# Varying a minibinder against a DUF3291 domain-containing protein

The site on this DUF3291 domain-containing protein posed a problem of mixed chemistry. Aromatic and aliphatic side chains lay among charged residues and loops with exposed backbone, so a binder had to cover greasy surface without leaving polar groups buried and unpaired. The starting point was a 91-residue helical minibinder. None of its variants was made or assayed, and every structure and binding effect here was computed.

Target sequence: MSHRYHLAQVNIARARAPMDHPLMRGFVEQLAPINALAEASPGFVWRLQTEEGDATSIQAFDDPQIIVNLSLWDSLEALRDYVYAGPHLELLKQRKEWMEKVDGPSLALWWLPAGQLPTLEDARRALQSLAERGSTAEAFSFARPFAAPSTQSLPA

Starting binder: SEDEDDLIEFALQYPDALLSALREFRAANAGGDPAYLATVDRAIAAVERNDVRGARRNLRRLLGDKDNPELRESLIAYMMDDLFPYLGIAQ

Predicted complex (target, then binder):
């Protein structure tokens, strides 16, 4: 199925310790399995990663313990189905032992034209937009979603 | 479904986030189907008193309700938003 837009998502959390600290070992060990699960999920398009295969070394914010996760999906339904699938939930049961909440929104969604990749600046802007204005066409949450621009009729 | 049951079991581990989601959903949908909203109120009360079995039962009714598909999908979305600090997506 061809899509004119992909759904971008960013989520952030603050790691309780640096990635090489023994407290974080359980989290680091789950990175490959959870990312493989995402990549195998229907509607997965792309995720931000380094050559090592995850995003934990990417510093998107001034605080180096903020972990950023940025991905593209075919649709809101595809992302939703992945997020609450049993295998995904099982792998993340212990996330609170490794991560703490950030102030403000920890997740933002937005539509990006197919063929484009989101940037970290786009992600920061989306989180800020959600924090300041709530859900809008610029950035939204699961509870108050906005349709992709390509779902509107086009002139003949 | 199995995914809905898994989400319920995950949510029951985080009662403060679950209560926040239920209360936000309830406020946003105050004009919705009265029977559905009554089940939401029973779920809220069960979570408030730590009645895990009652909370599970009412959440299964809410997420399995074929007569209110738009309310059902909205509730799931509120749960995902408020549980998200504990979930995460591909790392």
């Amino acid at each position: 199925m061809s899509h004119r837009y992909h759904l971008a998502q960013v989520n952030i959390a603050r790691a309780r310790a640096p990635m090489d600290h023994p407290l974080m070992r359980g989290f680091v060990e789950q990175l490959a399995p959870i990312n493989a699960l995402a990549e195998a999920s229907p509607g997965f398009v792309w995720r931000l990663q380094t050559e090592e295969g995850d995003a934990t070394s990417i510093q998107a914010f001034d605080d180096p313990q903020i972990i950023v996760n940025l991905s593209l999906w075919d649709s809101l339904e595809a992302l939703r189905d992945y997020v609450y699938a049993g295998p995904h939930l099982e792998l993340l049961k212990q996330r609170k032992e490794w991560m703490e909440k950030v102030d403000g929104p920890s997740l933002a969604l937005w539509w990006l034209p197919a063929g484009q990749l989101p940037t970290l600046e786009d992600a920061r802007r989306a989180l800020q937009s959600l924090a300041e204005r709530g859900s809008t066409a610029e950035a939204f949450s699961f509870a108050r979603p906005f349709a992709a621009p390509s779902t509107q009729s086009l002139p003949a | 479904s199995e995914d809905e049951d898994d989400l319920i079991e995950f949510a029951l581990q985080y009662p403060d986030a679950l209560l926040s989601a239920l209360r936000e959903f309830r406020a946003a949908n105050a004009g919705g189907d009265p029977a559905y909203l009554a089940t939401v109120d029973r779920a809220i009360a069960a979570v408030e008193r730590n009645d895990v079995r009652g909370a599970r039962r009412n959440l299964r009714r809410l997420l399995g309700d074929k007569d209110n598909p738009e309310l059902r999908e909205s509730l799931i979305a509120y749960m995902m938003d408020d549980l998200f600090p504990y979930l995460g997506i591909a790392q």

Each candidate was built on, and compared with, the best design so far, called the baseline.

## 1. D81Y

With D81Y, the target was predicted to be held far more weakly. The binder's Asp81, on helix 5, had hydrogen-bonded to target Ser141 and to the backbone of Phe142 and Ala143. A compact carboxylate suits such a cluster of donors, and a bulky phenol probably could not replace it. The variant could not be placed reliably on the target, and Asp81 stayed.

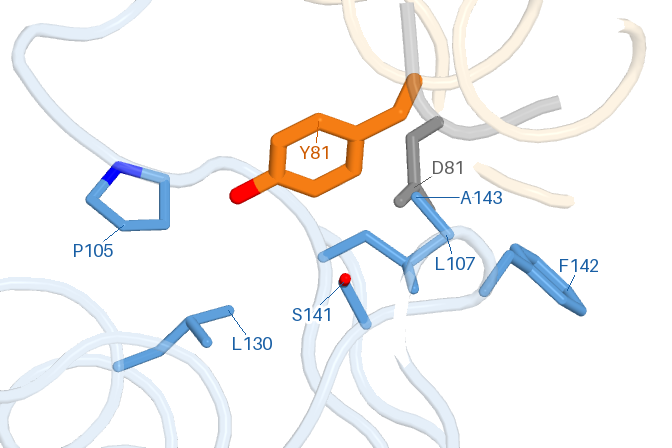
D81Y beside target Ser141, Phe142 and Ala143, with the old side chain gray, the new one orange and target residues blue. Throughout, dashed lines are the polar contacts of just the one model drawn; the text follows the consensus of the predictions, so the two can differ.

## 2. A77S

The A77S edit seemed to do little to predicted binding. On helix 5, the binder's Ala77 had rested against target Phe142 and Ala143. Serine kept the Phe142 contact, lost Ala143 and hydrogen-bonded to target Arg80. The trade was apparently even, and the baseline kept alanine.

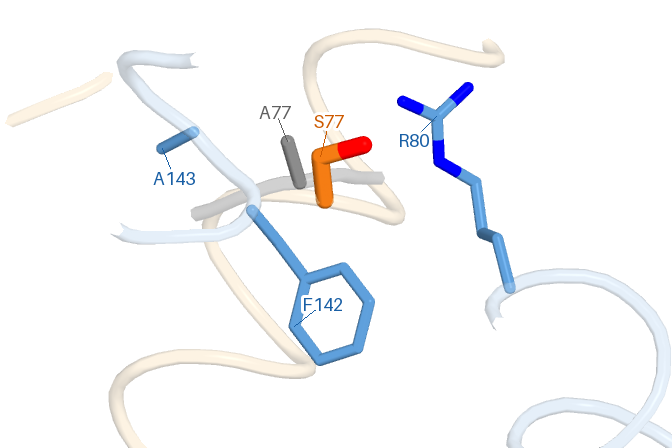
A77S with target Arg80, Phe142 and Ala143.

## 3. M80R

Introducing M80R sharply lowered the computed affinity. The binder's Met80, also on helix 5, had lain against target Arg80, Val83 and Phe142. No dependable pose emerged for the variant, but the edit would plausibly force a positive charge onto hydrophobic surface beside another arginine. Methionine stayed.

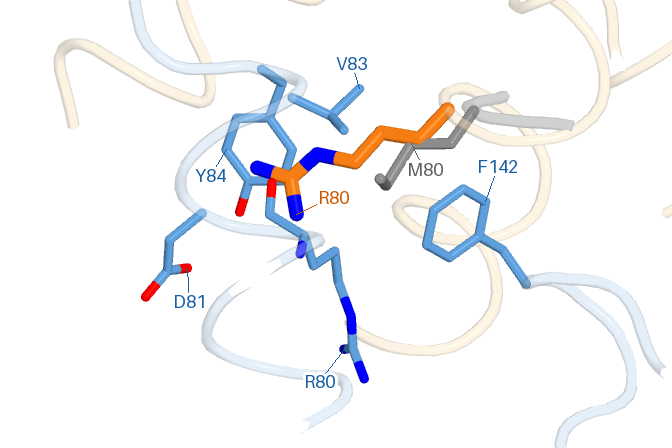
M80R laid onto the earlier design's pose, near target Arg80, Val83, Tyr84 and Phe142.

## 4. P85D

With P85D swapped in, the design was expected to bind much like the baseline. The binder's Pro85, late in helix 5, had touched target Lys101. Aspartate formed a salt bridge with that lysine and a hydrogen bond to target Ser106. Losses nearby, including binder Met80's contact with target Val83, may have offset those gains. The edit was not kept.

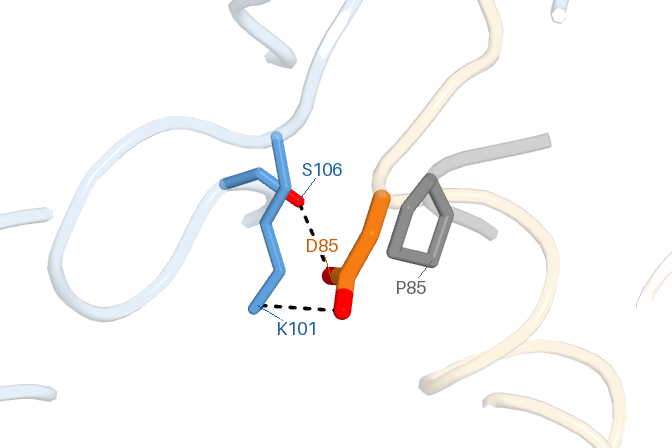
P85D with target Lys101 and Ser106.

## 5. D81M

Adopting D81M left the target far more weakly held in the prediction. Methionine is more flexible than tyrosine, yet it too gave no trustworthy pose. This suggested that the trouble went beyond a rigid ring to the loss of aspartate's hydrogen bonds with the target's Ser141 loop. The baseline stood.

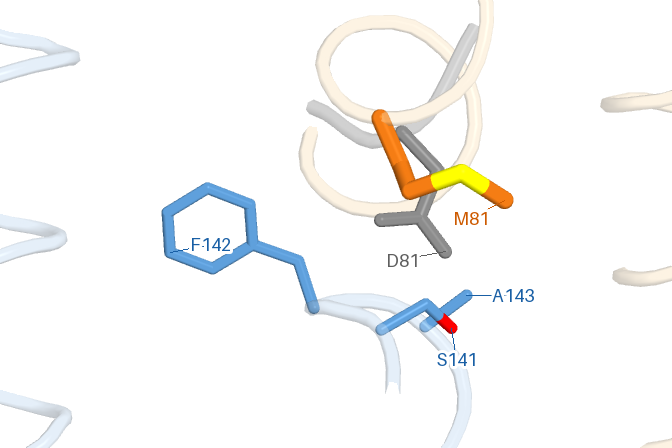
D81M with target Ser141, Phe142 and Ala143.

## 6. A90I

The A90I edit appeared to make little difference to modelled binding. In the binder's tail, Ala90 had only grazed target Asn35, Asn69 and Tyr82. Isoleucine reached target Phe27 and Leu91, sensible partners for a hydrophobic side chain, so the contacts did not explain the lack of gain. Alanine remained.

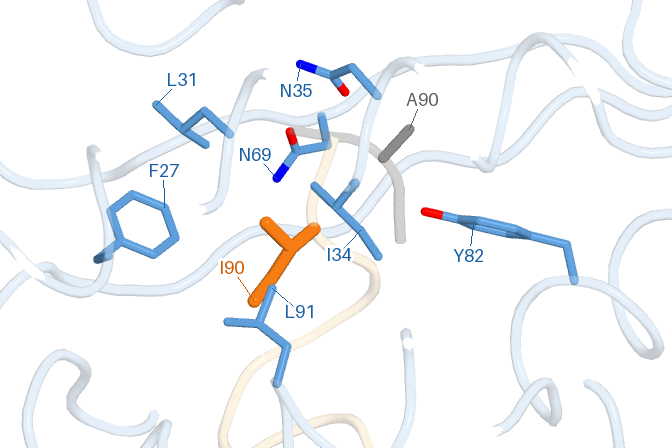
A90I among target Phe27, Asn35, Asn69, Tyr82 and Leu91.

## 7. L7F

Introducing L7F greatly raised the predicted affinity. On helix 1, the binder's Leu7 had met only target Tyr84, whereas phenylalanine spanned Tyr84 and Leu89. Binder Phe10 and Leu87 also settled against target Leu92, with Leu87 giving up Leu89, and the backbone hydrogen bond of binder Ile89 moved from target Asn69 to Tyr82. The larger ring probably filled out the hydrophobic patch and seated both helices better. This candidate became the baseline.

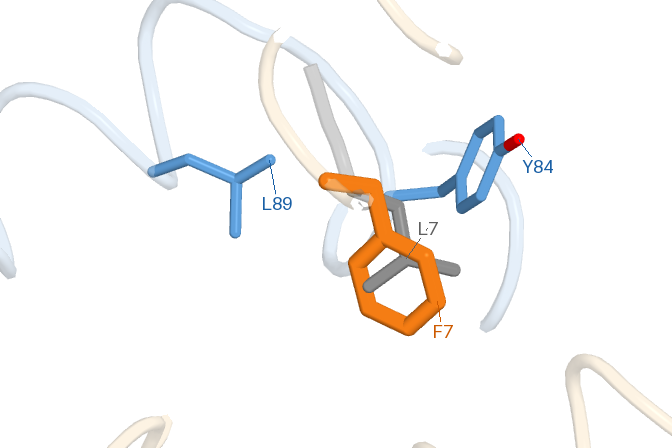
L7F with target Tyr84 and Leu89.

## 8. F7Y and E73Q

With F7Y and E73Q swapped in together, the design ended up a weaker predicted binder. Binder Tyr7 kept target Tyr84 but lost Leu89, and binder Phe10 left target Leu92. On helix 5, the binder's Glu73 had formed a salt bridge with target Arg80, which neutral glutamine scarcely reached. Either edit could have been responsible, and neither was carried forward.

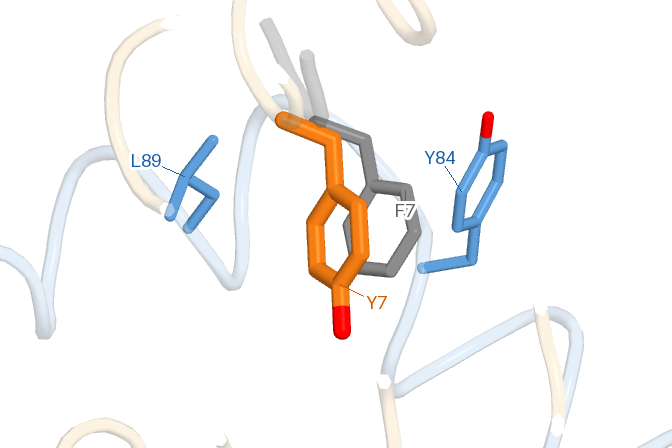
The F7Y edit of this pair, with target Tyr84 and Leu89.

## 9. E4D

With E4D adopted, the target was predicted to be held more tightly. The binder's Glu4, on helix 1, had simply leaned on target Tyr84, while aspartate hydrogen-bonded to it. The charge was unchanged, so the shorter side chain presumably positioned its carboxylate better. Asp4 joined Phe7 in the baseline.

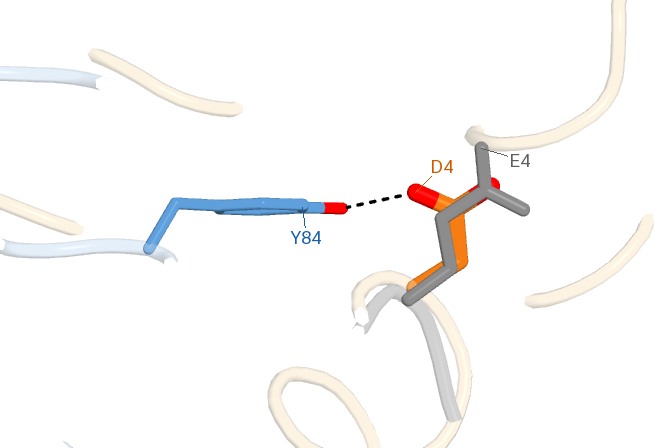
E4D with target Tyr84.

## 10. D81L

The D81L edit seemed to hurt predicted binding badly. Leucine is branched much as aspartate is, but its side chain cannot hydrogen-bond to target Ser141 or the adjoining backbone. Again no convincing pose was found, which strengthened the inference that this position needed polar chemistry as well as shape. Binder Asp81 was retained.

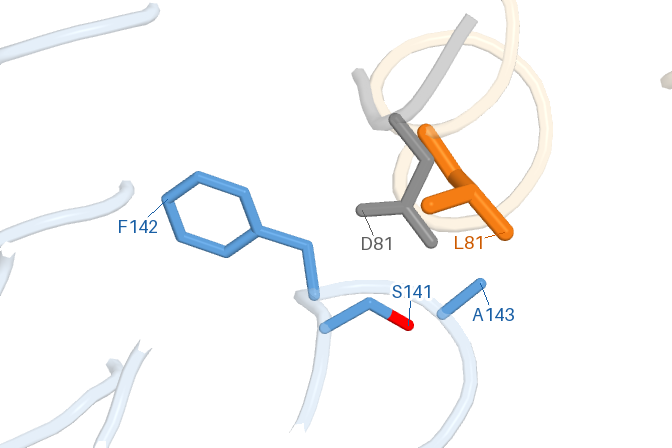
D81L with target Ser141, Phe142 and Ala143.

## 11. F84D

Introducing F84D lowered the modelled affinity. The binder's Phe84, on helix 5, had contacted target Asn11, Val83, Leu107 and Phe142. Aspartate hydrogen-bonded to target Ser106 and the Leu107 backbone instead. Those bonds probably failed to repay the cost of stripping water from a charge in largely hydrophobic surroundings. The edit was dropped.

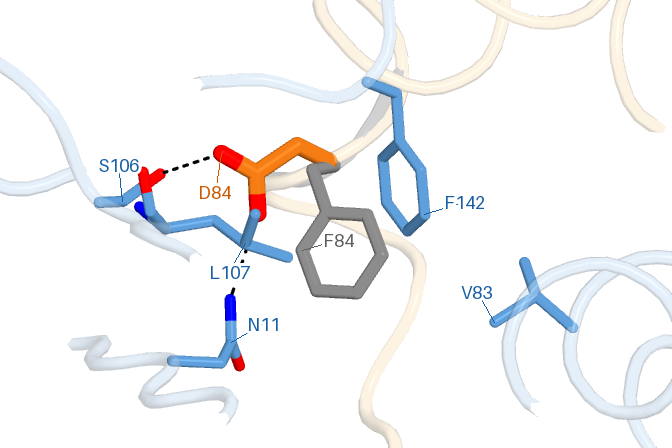
F84D with target Asn11, Val83, Ser106, Leu107 and Phe142.

## 12. F84A

Swapping in F84A gave a stronger predicted binder. Binder Ala84 sat against target Ser106 and Leu107, and its backbone hydrogen-bonded to Asn11. Elsewhere, binder Gln13 and Tyr14 gained hydrogen bonds to target Lys96, and binder Leu87 shifted from target Leu92 to Val83.

A small side chain may have let the helix settle more comfortably. Since the ring was dispensable, aspartate's poor showing more likely reflected its charge than the lost aromatic packing. Ala84 entered the baseline.

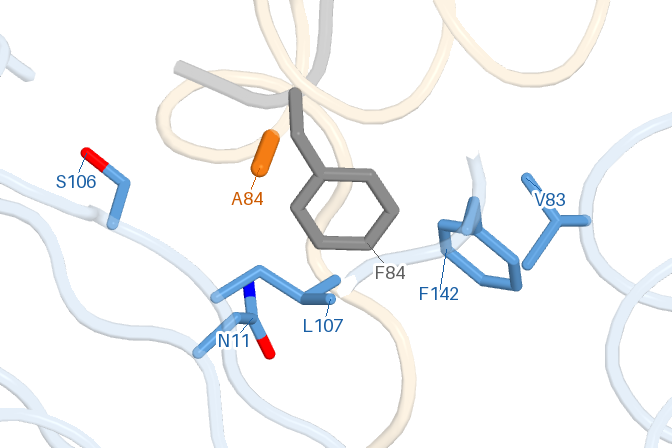
F84A with target Asn11, Val83, Ser106, Leu107 and Phe142.

## 13. G88M and Q91Y

With G88M and Q91Y adopted together, the target was held more tightly in the prediction. Both positions lay in the binder's tail. Gly88 had made only glancing contacts, whereas methionine nestled against target Phe27, Ile34, Leu92 and Trp98, with a backbone hydrogen bond to His88.

Binder Tyr91 kept glutamine's packing against target Phe27, Leu31 and Asn69. It gave up Ile34 and a hydrogen bond to Asn69, but added Ile67, Val68 and a backbone hydrogen bond to Arg47. Both edits offered more hydrophobic surface, so this candidate alone could not divide the credit. Both were carried forward.

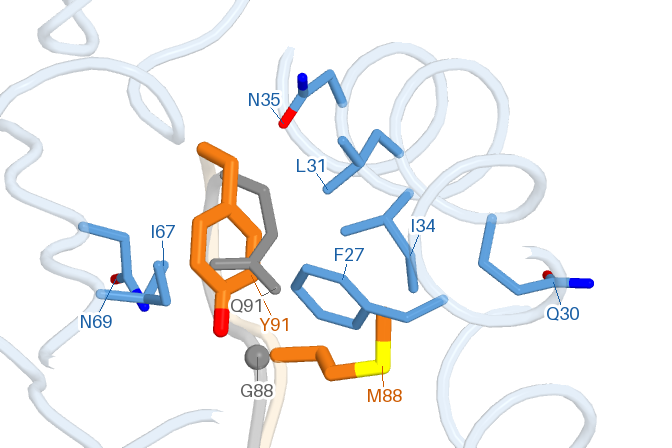
G88M and Q91Y with target Phe27, Leu31, Ile34, Ile67 and Asn69.

## 14. F7Y

On its own, F7Y seemed to leave predicted binding about where it was. Binder Tyr7 touched target Tyr84 and Leu89 just as phenylalanine had, so the hydroxyl was apparently tolerated. That pointed to E73Q and its lost salt bridge as the likelier problem in candidate 8, although the baseline had changed in between. Phe7 stayed.

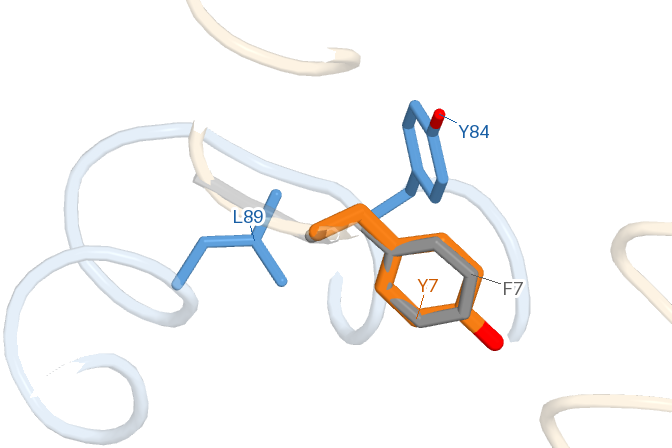
F7Y with target Tyr84 and Leu89.

## 15. M88G

Introducing M88G left the computed affinity about the same. Returning this binder position to glycine removed the packing against target Phe27, Ile34, Leu92 and Trp98 but preserved the backbone hydrogen bond to His88. Because binder Tyr91 was still present, this effectively isolated Q91Y and suggested that it had supplied most of the gain in candidate 13. The baseline kept Met88.

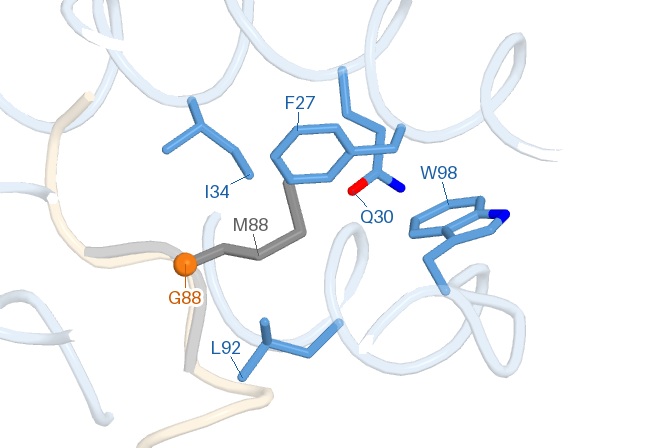
M88G with target Phe27, Ile34, Leu92 and Trp98.

## 16. Q13V

With Q13V swapped in, the design was predicted to bind much as the baseline did. The binder's Gln13, on helix 1, had hydrogen-bonded to the backbone of target Leu92, Lys93, Gln94 and Lys96, while valine merely rested on Lys96. Those bonds may have been worth little more than the bonds to water they replaced. The edit was not kept.

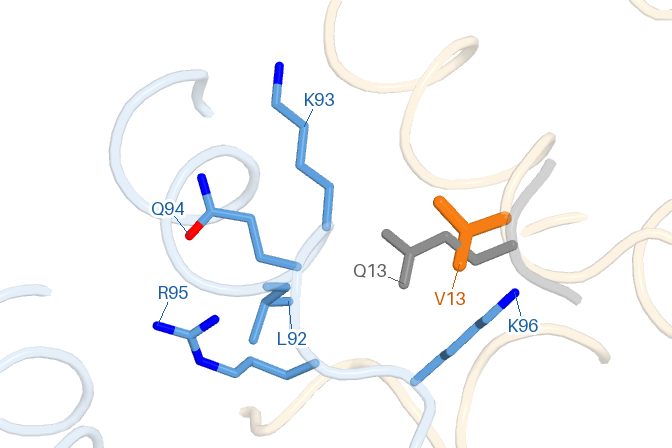
Q13V with target Leu92, Lys93, Gln94, Arg95 and Lys96.

## What the predictions favored

The best design was candidate 13, which carried E4D, L7F, F84A, G88M and Q91Y. It was predicted to bind far better than the start, with a confidently modelled interface.

Final binder: SEDDDDFIEFALQYPDALLSALREFRAANAGGDPAYLATVDRAIAAVERNDVRGARRNLRRLLGDKDNPELRESLIAYMMDDLAPYLMIAY

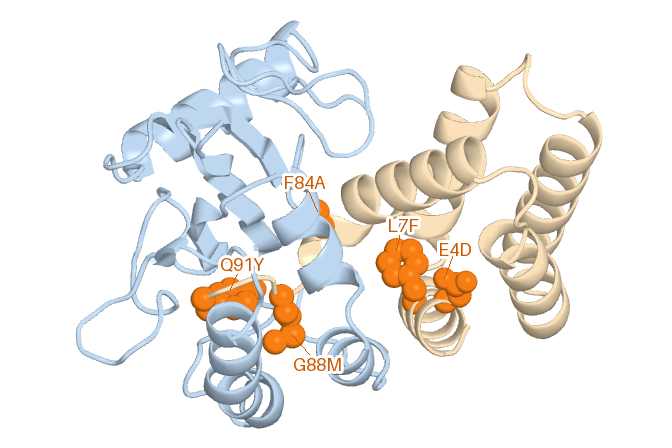
The final complex, with the target pale blue, the binder pale orange and side chains that differ from the start as orange spheres.

On binder helix 5, the predictions favored aspartate at 81 to meet the target's Ser141 loop, hydrophobic methionine at 80, and small, neutral alanine at 84. Binder Glu73 was probably worth keeping opposite target Arg80. On helix 1, they favored an aromatic ring at 7, spanning target Tyr84 and Leu89, and a short carboxylate at 4 to bond with that same tyrosine. In the tail, they favored tyrosine at 91 against the hydrophobic surface around target Phe27 and Ile67.

The edits to avoid were hydrophobic or aromatic replacements for binder Asp81, arginine at 80 and aspartate at 84. Binder positions 13, 77, 85, 88 and 90 tolerated the alternatives tried, and extra contacts there did not by themselves improve predicted binding.